# Fitting a minibinder to an ArsR/SmtB transcription factor

How does a small protein cover a greasy surface while also satisfying the charges beside it? That was the problem posed by our target, an ArsR/SmtB family transcription factor from Photobacterium, whose helices presented aromatic, aliphatic and charged side chains close together.

Target sequence: MNTEQATTLFDSLSSGVRLDAWRLLVKAGFEGKVAGEMAREMDIAPNALSFHLKAMLHAGLVSVEQQGRFQRYRANIPVMMDLIAYLTENCCAGETDTECHPDKLSACCPDNRSKRN

Starting binder, with 69 residues and two helices: MDADEIAQELIEILEEFFDEQWRQMEERAKEAGADEAAMEELERMRKAKLKNMKRQVEEIMRAIKARRQ

Backbone model:
């Protein structure tokens, strides 16, 4: 995962509706949730939710499975794990410790972060 | 919702998921015989990674908000 990919995911989540939908799906785990069920829980029109779920599907945040007339959505856990790995790579950035120098600590301070030491 | 509220919600979702993954890794480390010093080092790493994650989310969301202005 790179900065452009992470920005695309966050851009898709920069909507109250999409963020609420994503939270529901992350919380639902492997089971996911049927789109109609989500619309009722979120108290929004099914067509409005469908528009947002399709955008999230395109961004790679979720997957969809057709179950007869129903569409079941799931959070894309592999993408979520990749996103967290990307966001946590610069583990020294928040420390007050000056020992995280670009020249000697690559395991904790990626090169792009260590250059701002 | 404004960008600051969205950033906070994202941080909450990601932190909960990160902490669960970290907890599972700590359990595996204990089973493999990690001593108290190793567990303390893991905790320092968790705090640093979480702090960096929160900063990164805030930076990305701020950049997105600036682009949409």
């Amino acid at each position: 995962m790179n900065t452009e990919q992470a920005t695309t995911l966050f851009d898709s989540l920069s909507s109250g509706v999409r963020l609420d939908a994503w939270r529901l799906l992350v919380k639902a785990g492997f089971e996911g949730k049927v789109a109609g069920e989500m619309a009722r829980e979120m108290d929004i029109a099914p067509n409005a939710l469908s528009f947002h779920l399709k955008a999230m599907l395109h961004a790679g945040l979720v997957s969809v499975e057709q179950q007869g007339r129903f569409q079941r959505y799931r959070a894309n856990i592999p993408v979520m794990m990749d996103l967290i790995a990307y966001l946590t790579e610069n583990c020294c950035a928040g420390e007050t410790d000056t020992e995280c120098h670009p020249d000697k600590l690559s395991a904790c301070c990626p090169d792009n972060r260590s250059k701002r030491n | 919702m404004d960008a600051d509220e969205i950033a906070q919600e994202l941080i909450e979702i990601l932190e909960e998921f990160f902490d669960e993954q970290w907890r599972q890794m700590e359990e595996r480390a204990k089973e493999a015989g990690a001593d108290e010093a190793a567990m303390e080092e893991l905790e320092r790493m968790r705090k640093a990674k979480l702090k960096n994650m929160k900063r990164q989310v805030e930076e990305i969301m701020r950049a997105i908000k600036a682009r949409r202005q």

All structures and binding outcomes here were computed, and none was tested experimentally. Each mutant was compared with its parent, the best design up to that point.

## 1. Positions 12 and 64

The first mutant changed E to Q at position 12 and I to M at position 64. Binder E12, on helix 1, had formed a salt bridge with target R23, while I64, on helix 2, had touched target T7, F10 and D11.

This mutant was predicted to be far less able to bind, and the parent stayed. Q12 made no lasting contact, and M64 lost target T7. Removing the charge pair may have hurt, though the changes were not separated.

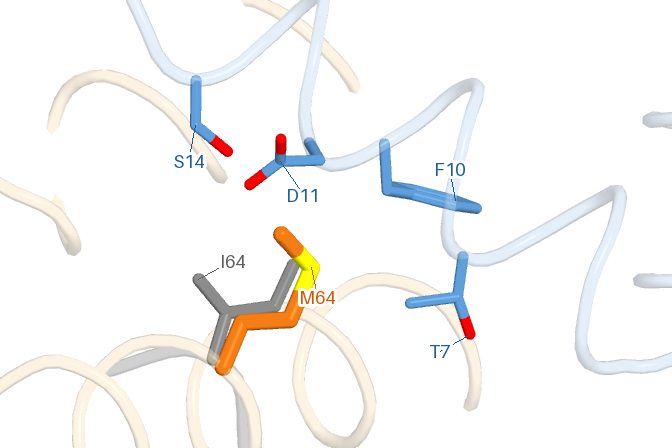
I to M at position 64 near target T7, F10 and D11, with the old binder overlaid on the new pose (old side chain gray, new orange, target residues blue). Each close-up shows one of several predicted models, with close polar atoms joined by dashes; the text follows the consensus of the predictions, so the two can differ.

## 2. Positions 10 and 13

Next came L to I at position 10 and I to T at position 13, both on helix 1. L10 had rested against target F10, L13 and L19, and I13 against target L19, W22, R23 and V26.

With these changes introduced, predicted affinity rose, and both were kept. I10 traded target L19 for W22. T13 also left target L19 but hydrogen-bonded to R23. Threonine, offering both a methyl and a hydroxyl, plausibly suited this border between nonpolar and charged surface.

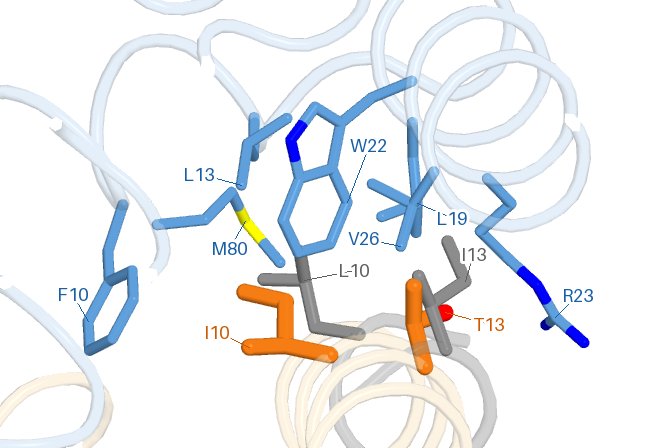
L to I at position 10 and I to T at position 13, near target F10, L19, W22 and R23.

## 3. Positions 9 and 17

This mutant changed E to Y at position 9 and F to Y at position 17. E9 had touched target L19 and paired with R23, close to the like-charged D20. F17 had nestled among target V26, I77, M80, M81 and I84.

As for this pair, the binder ended up binding far worse in the model, so neither was kept. Y9 lost the salt bridge, and Y17 lost target V26. Either the missing charge or a hydroxyl in greasy surroundings could have been responsible.

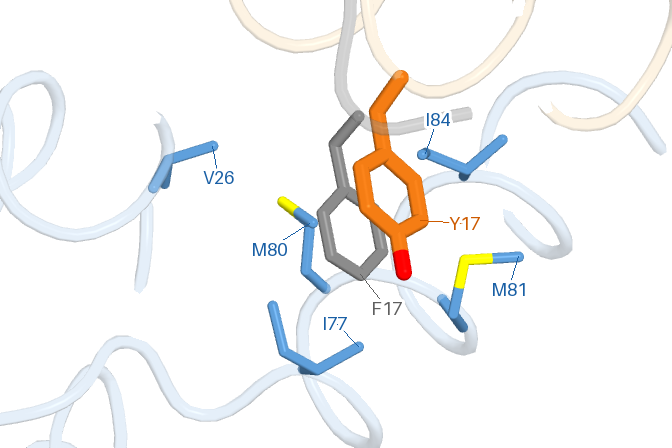
F to Y at position 17, among target V26, I77, M80, M81 and I84.

## 4. Positions 17 and 60

F to Y at position 17 returned, now with I to L at position 60. F17 had occupied that same nonpolar patch, while I60, on helix 2, had touched target T7 and F10.

The mutant was expected to bind less well and was set aside. Y17 again lost target V26, and L60 lost target T7. Looser packing may have outweighed new hydrogen bonds elsewhere to the target backbone.

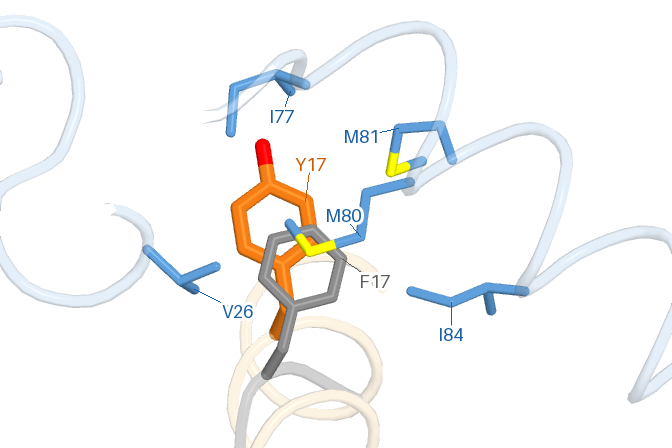
F to Y at position 17, with target V26, I77, M80, M81 and I84.

## 5. Position 1

Here the change was M to R at position 1, in the binder's terminal loop, where methionine had leaned on target L19.

With arginine introduced, computed affinity rose, and this mutant became the parent. R1 still touched target L19, hydrogen-bonded to the backbone of target G16 and formed a salt bridge with target D20. Giving that acid a positive partner was the likely benefit.

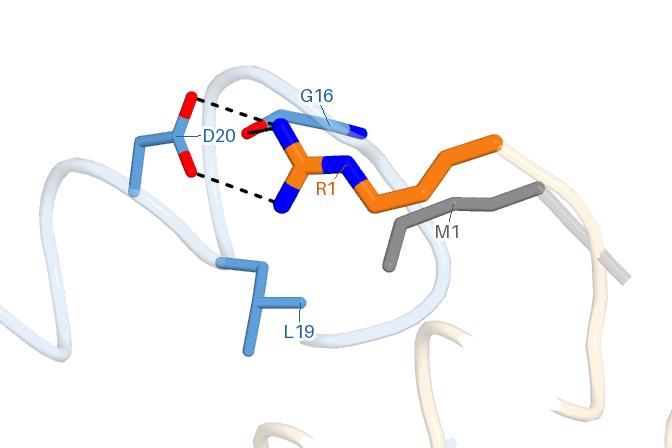
M to R at position 1, beside target G16, L19 and D20.

## 6. Positions 17 and 68

Then came F to L at position 17 and R to N at position 68. In this parent, F17 had touched target I77, M80, M81 and I84, and R68 had paired with target D11.

The binder ended up with about the same predicted affinity, and the parent stayed. L17 exchanged target I77 for V26, while N68 found no stable partner. Leucine apparently suited the greasy patch, although a gain there could have masked the cost of the lost salt bridge.

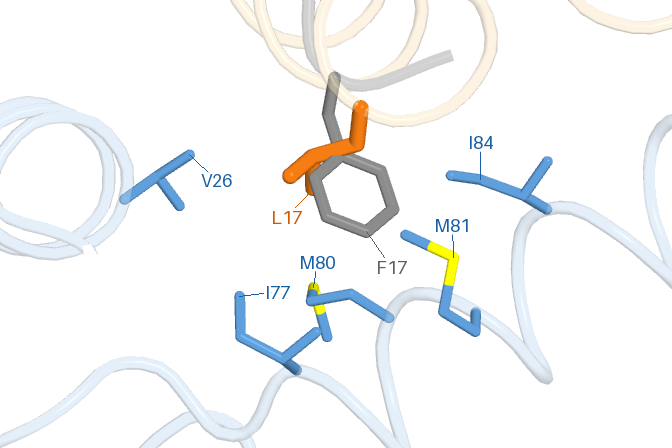
F to L at position 17, among target V26, I77, M80, M81 and I84.

## 7. Positions 16 and 60

This mutant changed E to Y at position 16 and I to F at position 60. E16 had only grazed target K27, and I60 had touched target T7 and F10.

It was predicted to be better able to bind, and both changes were carried forward. The pose shifted, and F60 spread across target T3, A6, T7, F10, Y86 and L87. Binder F18 and K49 also gained interactions with target T88, while a few helix 1 contacts lapsed. Since Y16 held no steady contact, the larger ring at position 60 seemed the likelier cause, though this mutant alone could not establish that.

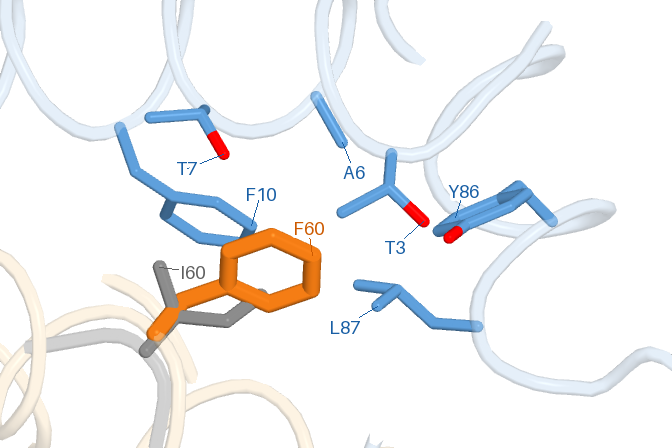
I to F at position 60, among target T3, A6, T7, F10, Y86 and L87.

## 8. Positions 41 and 67

On helix 2 came E to V at position 41 and R to Y at position 67. E41 had no regular partner, and R67 had just brushed target T7.

With these changes introduced, modelled affinity fell, and both were dropped. Neither new side chain engaged the target, but the pose moved and binder R68 lost its hydrogen bonds to the backbone of target D11 and S14. Any effect was presumably indirect.

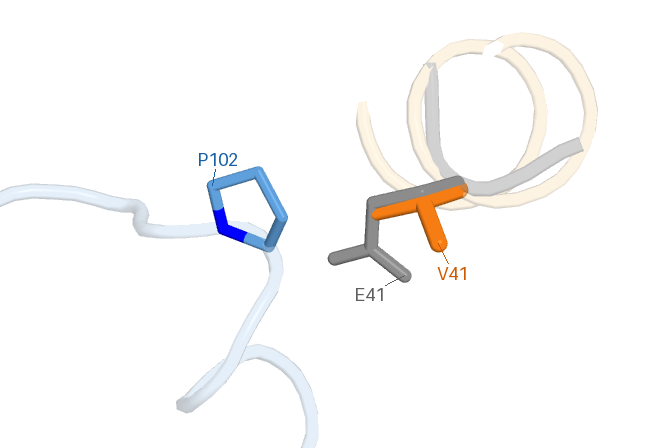
E to V at position 41, with target P102 and the old binder overlaid on the new pose.

## 9. Position 49

The next change was K to E at position 49, on helix 2. Lysine had lain against target T88 and hydrogen-bonded to its backbone.

As for this charge reversal, the binder was predicted to bind worse, so lysine stayed. In a shifted pose, E49 still touched target T88, but the hydrogen bond was gone. That probably mattered, since a carboxylate cannot donate to a backbone carbonyl.

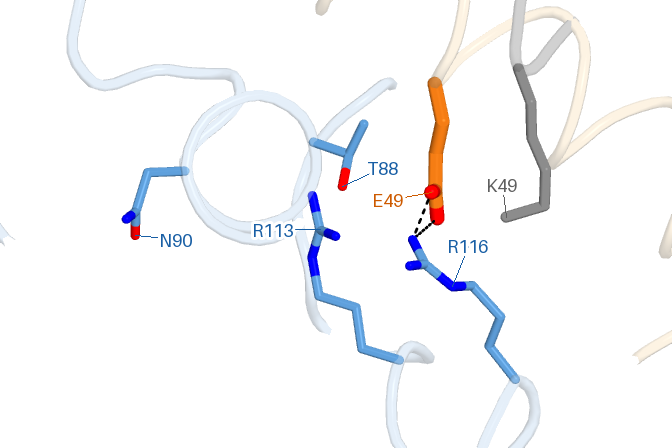
K to E at position 49, with target T88, N90, R113 and R116.

## 10. Positions 18 and 48

This mutant combined F to L at position 18 with A to I at position 48. F18 had covered target I84 and T88, whereas A48 had made no lasting contact.

It was predicted to be far less able to bind and was discarded. L18 reached only target I84, I48 stayed unengaged, and binder K49 lost its hydrogen bond. Leucine may have been too small here, although added bulk at position 48 could also have disturbed the binder.

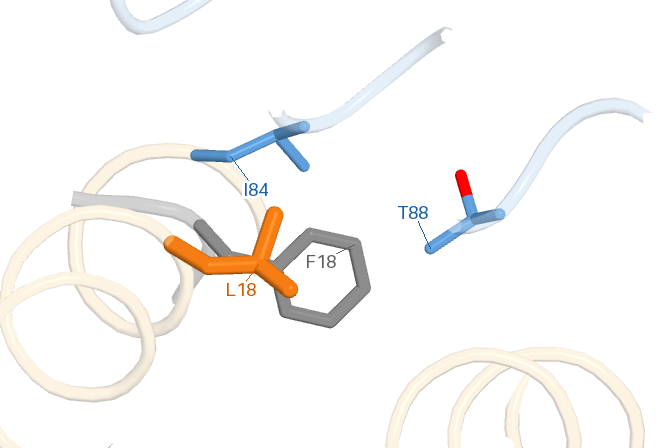
F to L at position 18, beside target I84 and T88.

## 11. Position 44

Next was R to E at position 44, a helix 2 site without steady target contact.

With glutamate introduced, computed affinity held steady, and the parent was retained. E44 found no partner either, suggesting that charge mattered little at this spot.

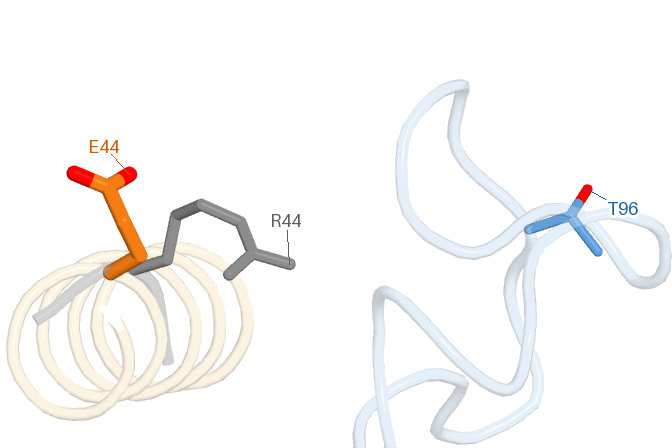
R to E at position 44, with target T96.

## 12. Positions 12 and 60

Here the changes were E to M at position 12 and F to I at position 60. E12 had paired with target R23, and F60 had spanned target T3, A6, T7, F10, Y86 and L87.

The binder ended up binding worse in the model, and neither change survived. M12 merely grazed target R23, and I60 reached only target T7 and F10. Both losses fitted earlier hints favoring an acid at position 12 and a ring at position 60, but their shares remained unknown.

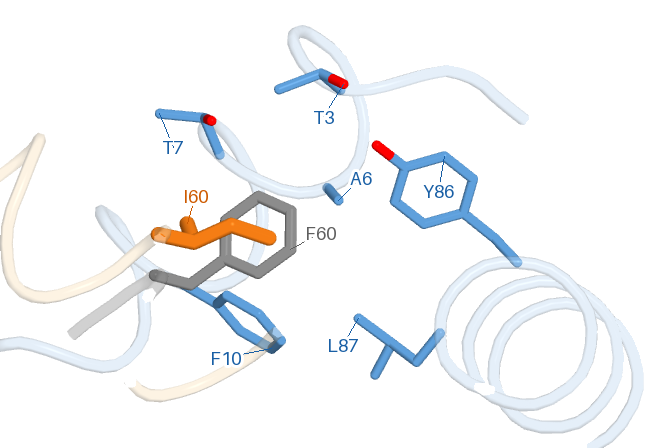
F to I at position 60, among target T3, A6, T7, F10, Y86 and L87.

## 13. Positions 14 and 49

Then came L to R at position 14 and K to Q at position 49. L14 had sat against target M80 and I84, and K49 had bonded to the backbone of target T88.

This mutant was expected to be far less able to bind, and the parent stayed. It could not be placed reliably on the target, so no new contacts could be read. Forcing a charge into the nonpolar center was a plausible cause.

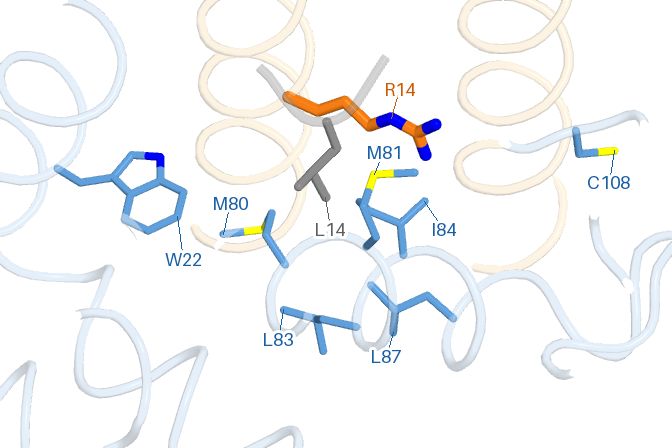
L to R at position 14, with target W22, M80, L83 and I84.

## 14. Position 9

E to Y at position 9 now appeared alone. E9 had touched target L19 and formed a salt bridge with target R23.

With tyrosine introduced, predicted affinity fell, so glutamate stayed. Y9 touched both residues but could not pair charges. The attraction to target R23 apparently outweighed any repulsion from target D20.

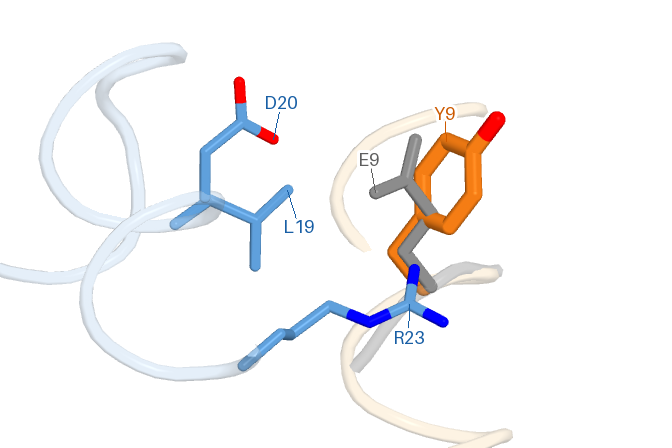
E to Y at position 9, beside target L19, D20 and R23.

## 15. Positions 51 and 56

This mutant changed K to S at position 51 and Q to F at position 56. K51 had lacked a regular partner, while Q56 had touched target L87 and hydrogen-bonded to its backbone.

As for this pair, modelled binding ended up far worse, and both were dropped. S51 stayed unengaged. F56 touched target L87 without the hydrogen bond, and binder N52 lost its bond to the same backbone. That stretch probably needed polar partners.

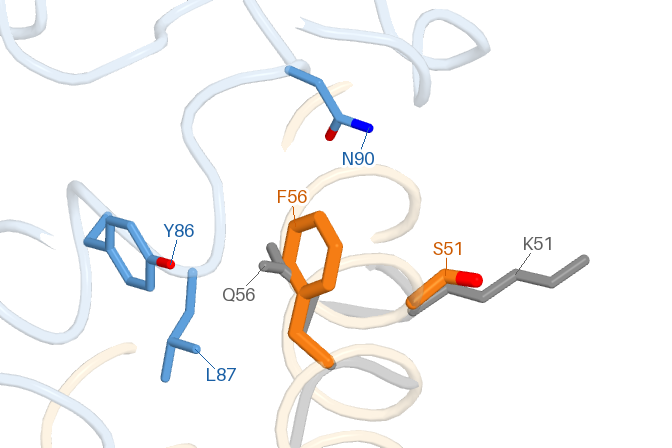
Q to F at position 56 and K to S at position 51, with target Y86, L87 and N90 and the old binder overlaid on the new pose.

## 16. Positions 1 and 45

Here the changes were R to D at position 1 and M to F at position 45. R1 had paired with target D20, and M45 had made no lasting contact.

The mutant was predicted to be less able to bind and was not kept. The pose shifted, and neither new residue held on to the target. Replacing the partner of target D20 with another acid likely contributed.

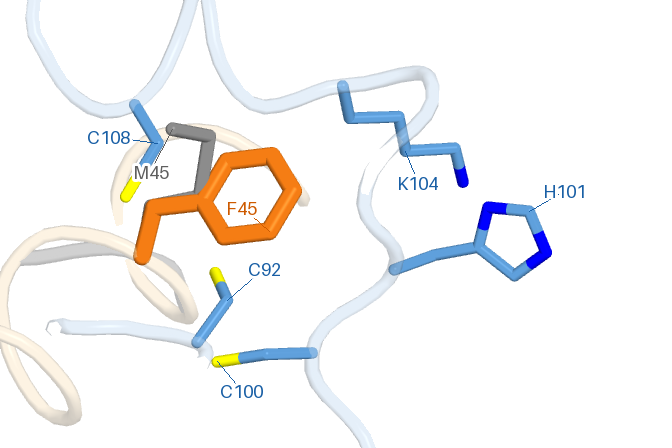
M to F at position 45, with target C92, C100, H101, K104 and C108 and the old binder overlaid on the new pose.

## What this target wanted

The best design was mutant 7, predicted to bind far better than the start, with a confidently modelled interface. Its new residues were R1, I10, T13, Y16 and F60.

Final sequence: RDADEIAQEIIETLEYFFDEQWRQMEERAKEAGADEAAMEELERMRKAKLKNMKRQVEEFMRAIKARRQ

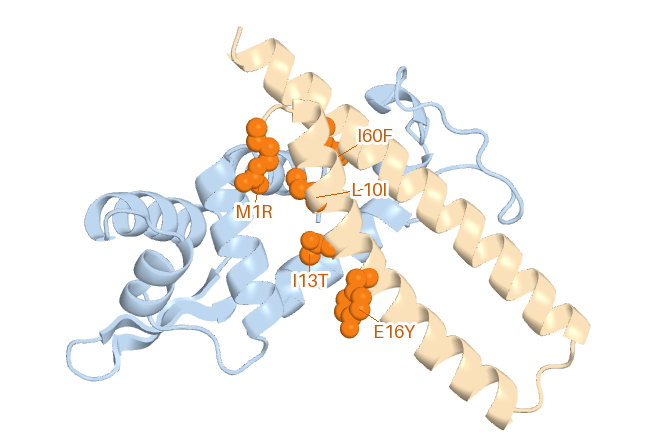
The final complex, with the target pale blue, the binder pale orange and side chains that differ from the start as orange spheres.

The predictions favored a nonpolar center, with binder I10 and F60 against target F10, the ring also reaching target Y86 and L87, and binder L14, F17 and F18 covering the patch around target M80 and I84. Leucine appeared tolerable at position 17.

Around that center, they favored matched polar groups: binder R1 for target D20, binder E9, E12 and T13 for target R23, and hydrogen-bond donors at binder positions 49, 52 and 56 for the backbone of target L87 and T88.

Single changes argued against tyrosine at position 9 and an acid at position 49. Paired changes, less conclusively, warned against an acid at position 1, a charge at 14, a hydroxyl at 17, smaller side chains at 18 and 60, and a nonpolar ring at 56.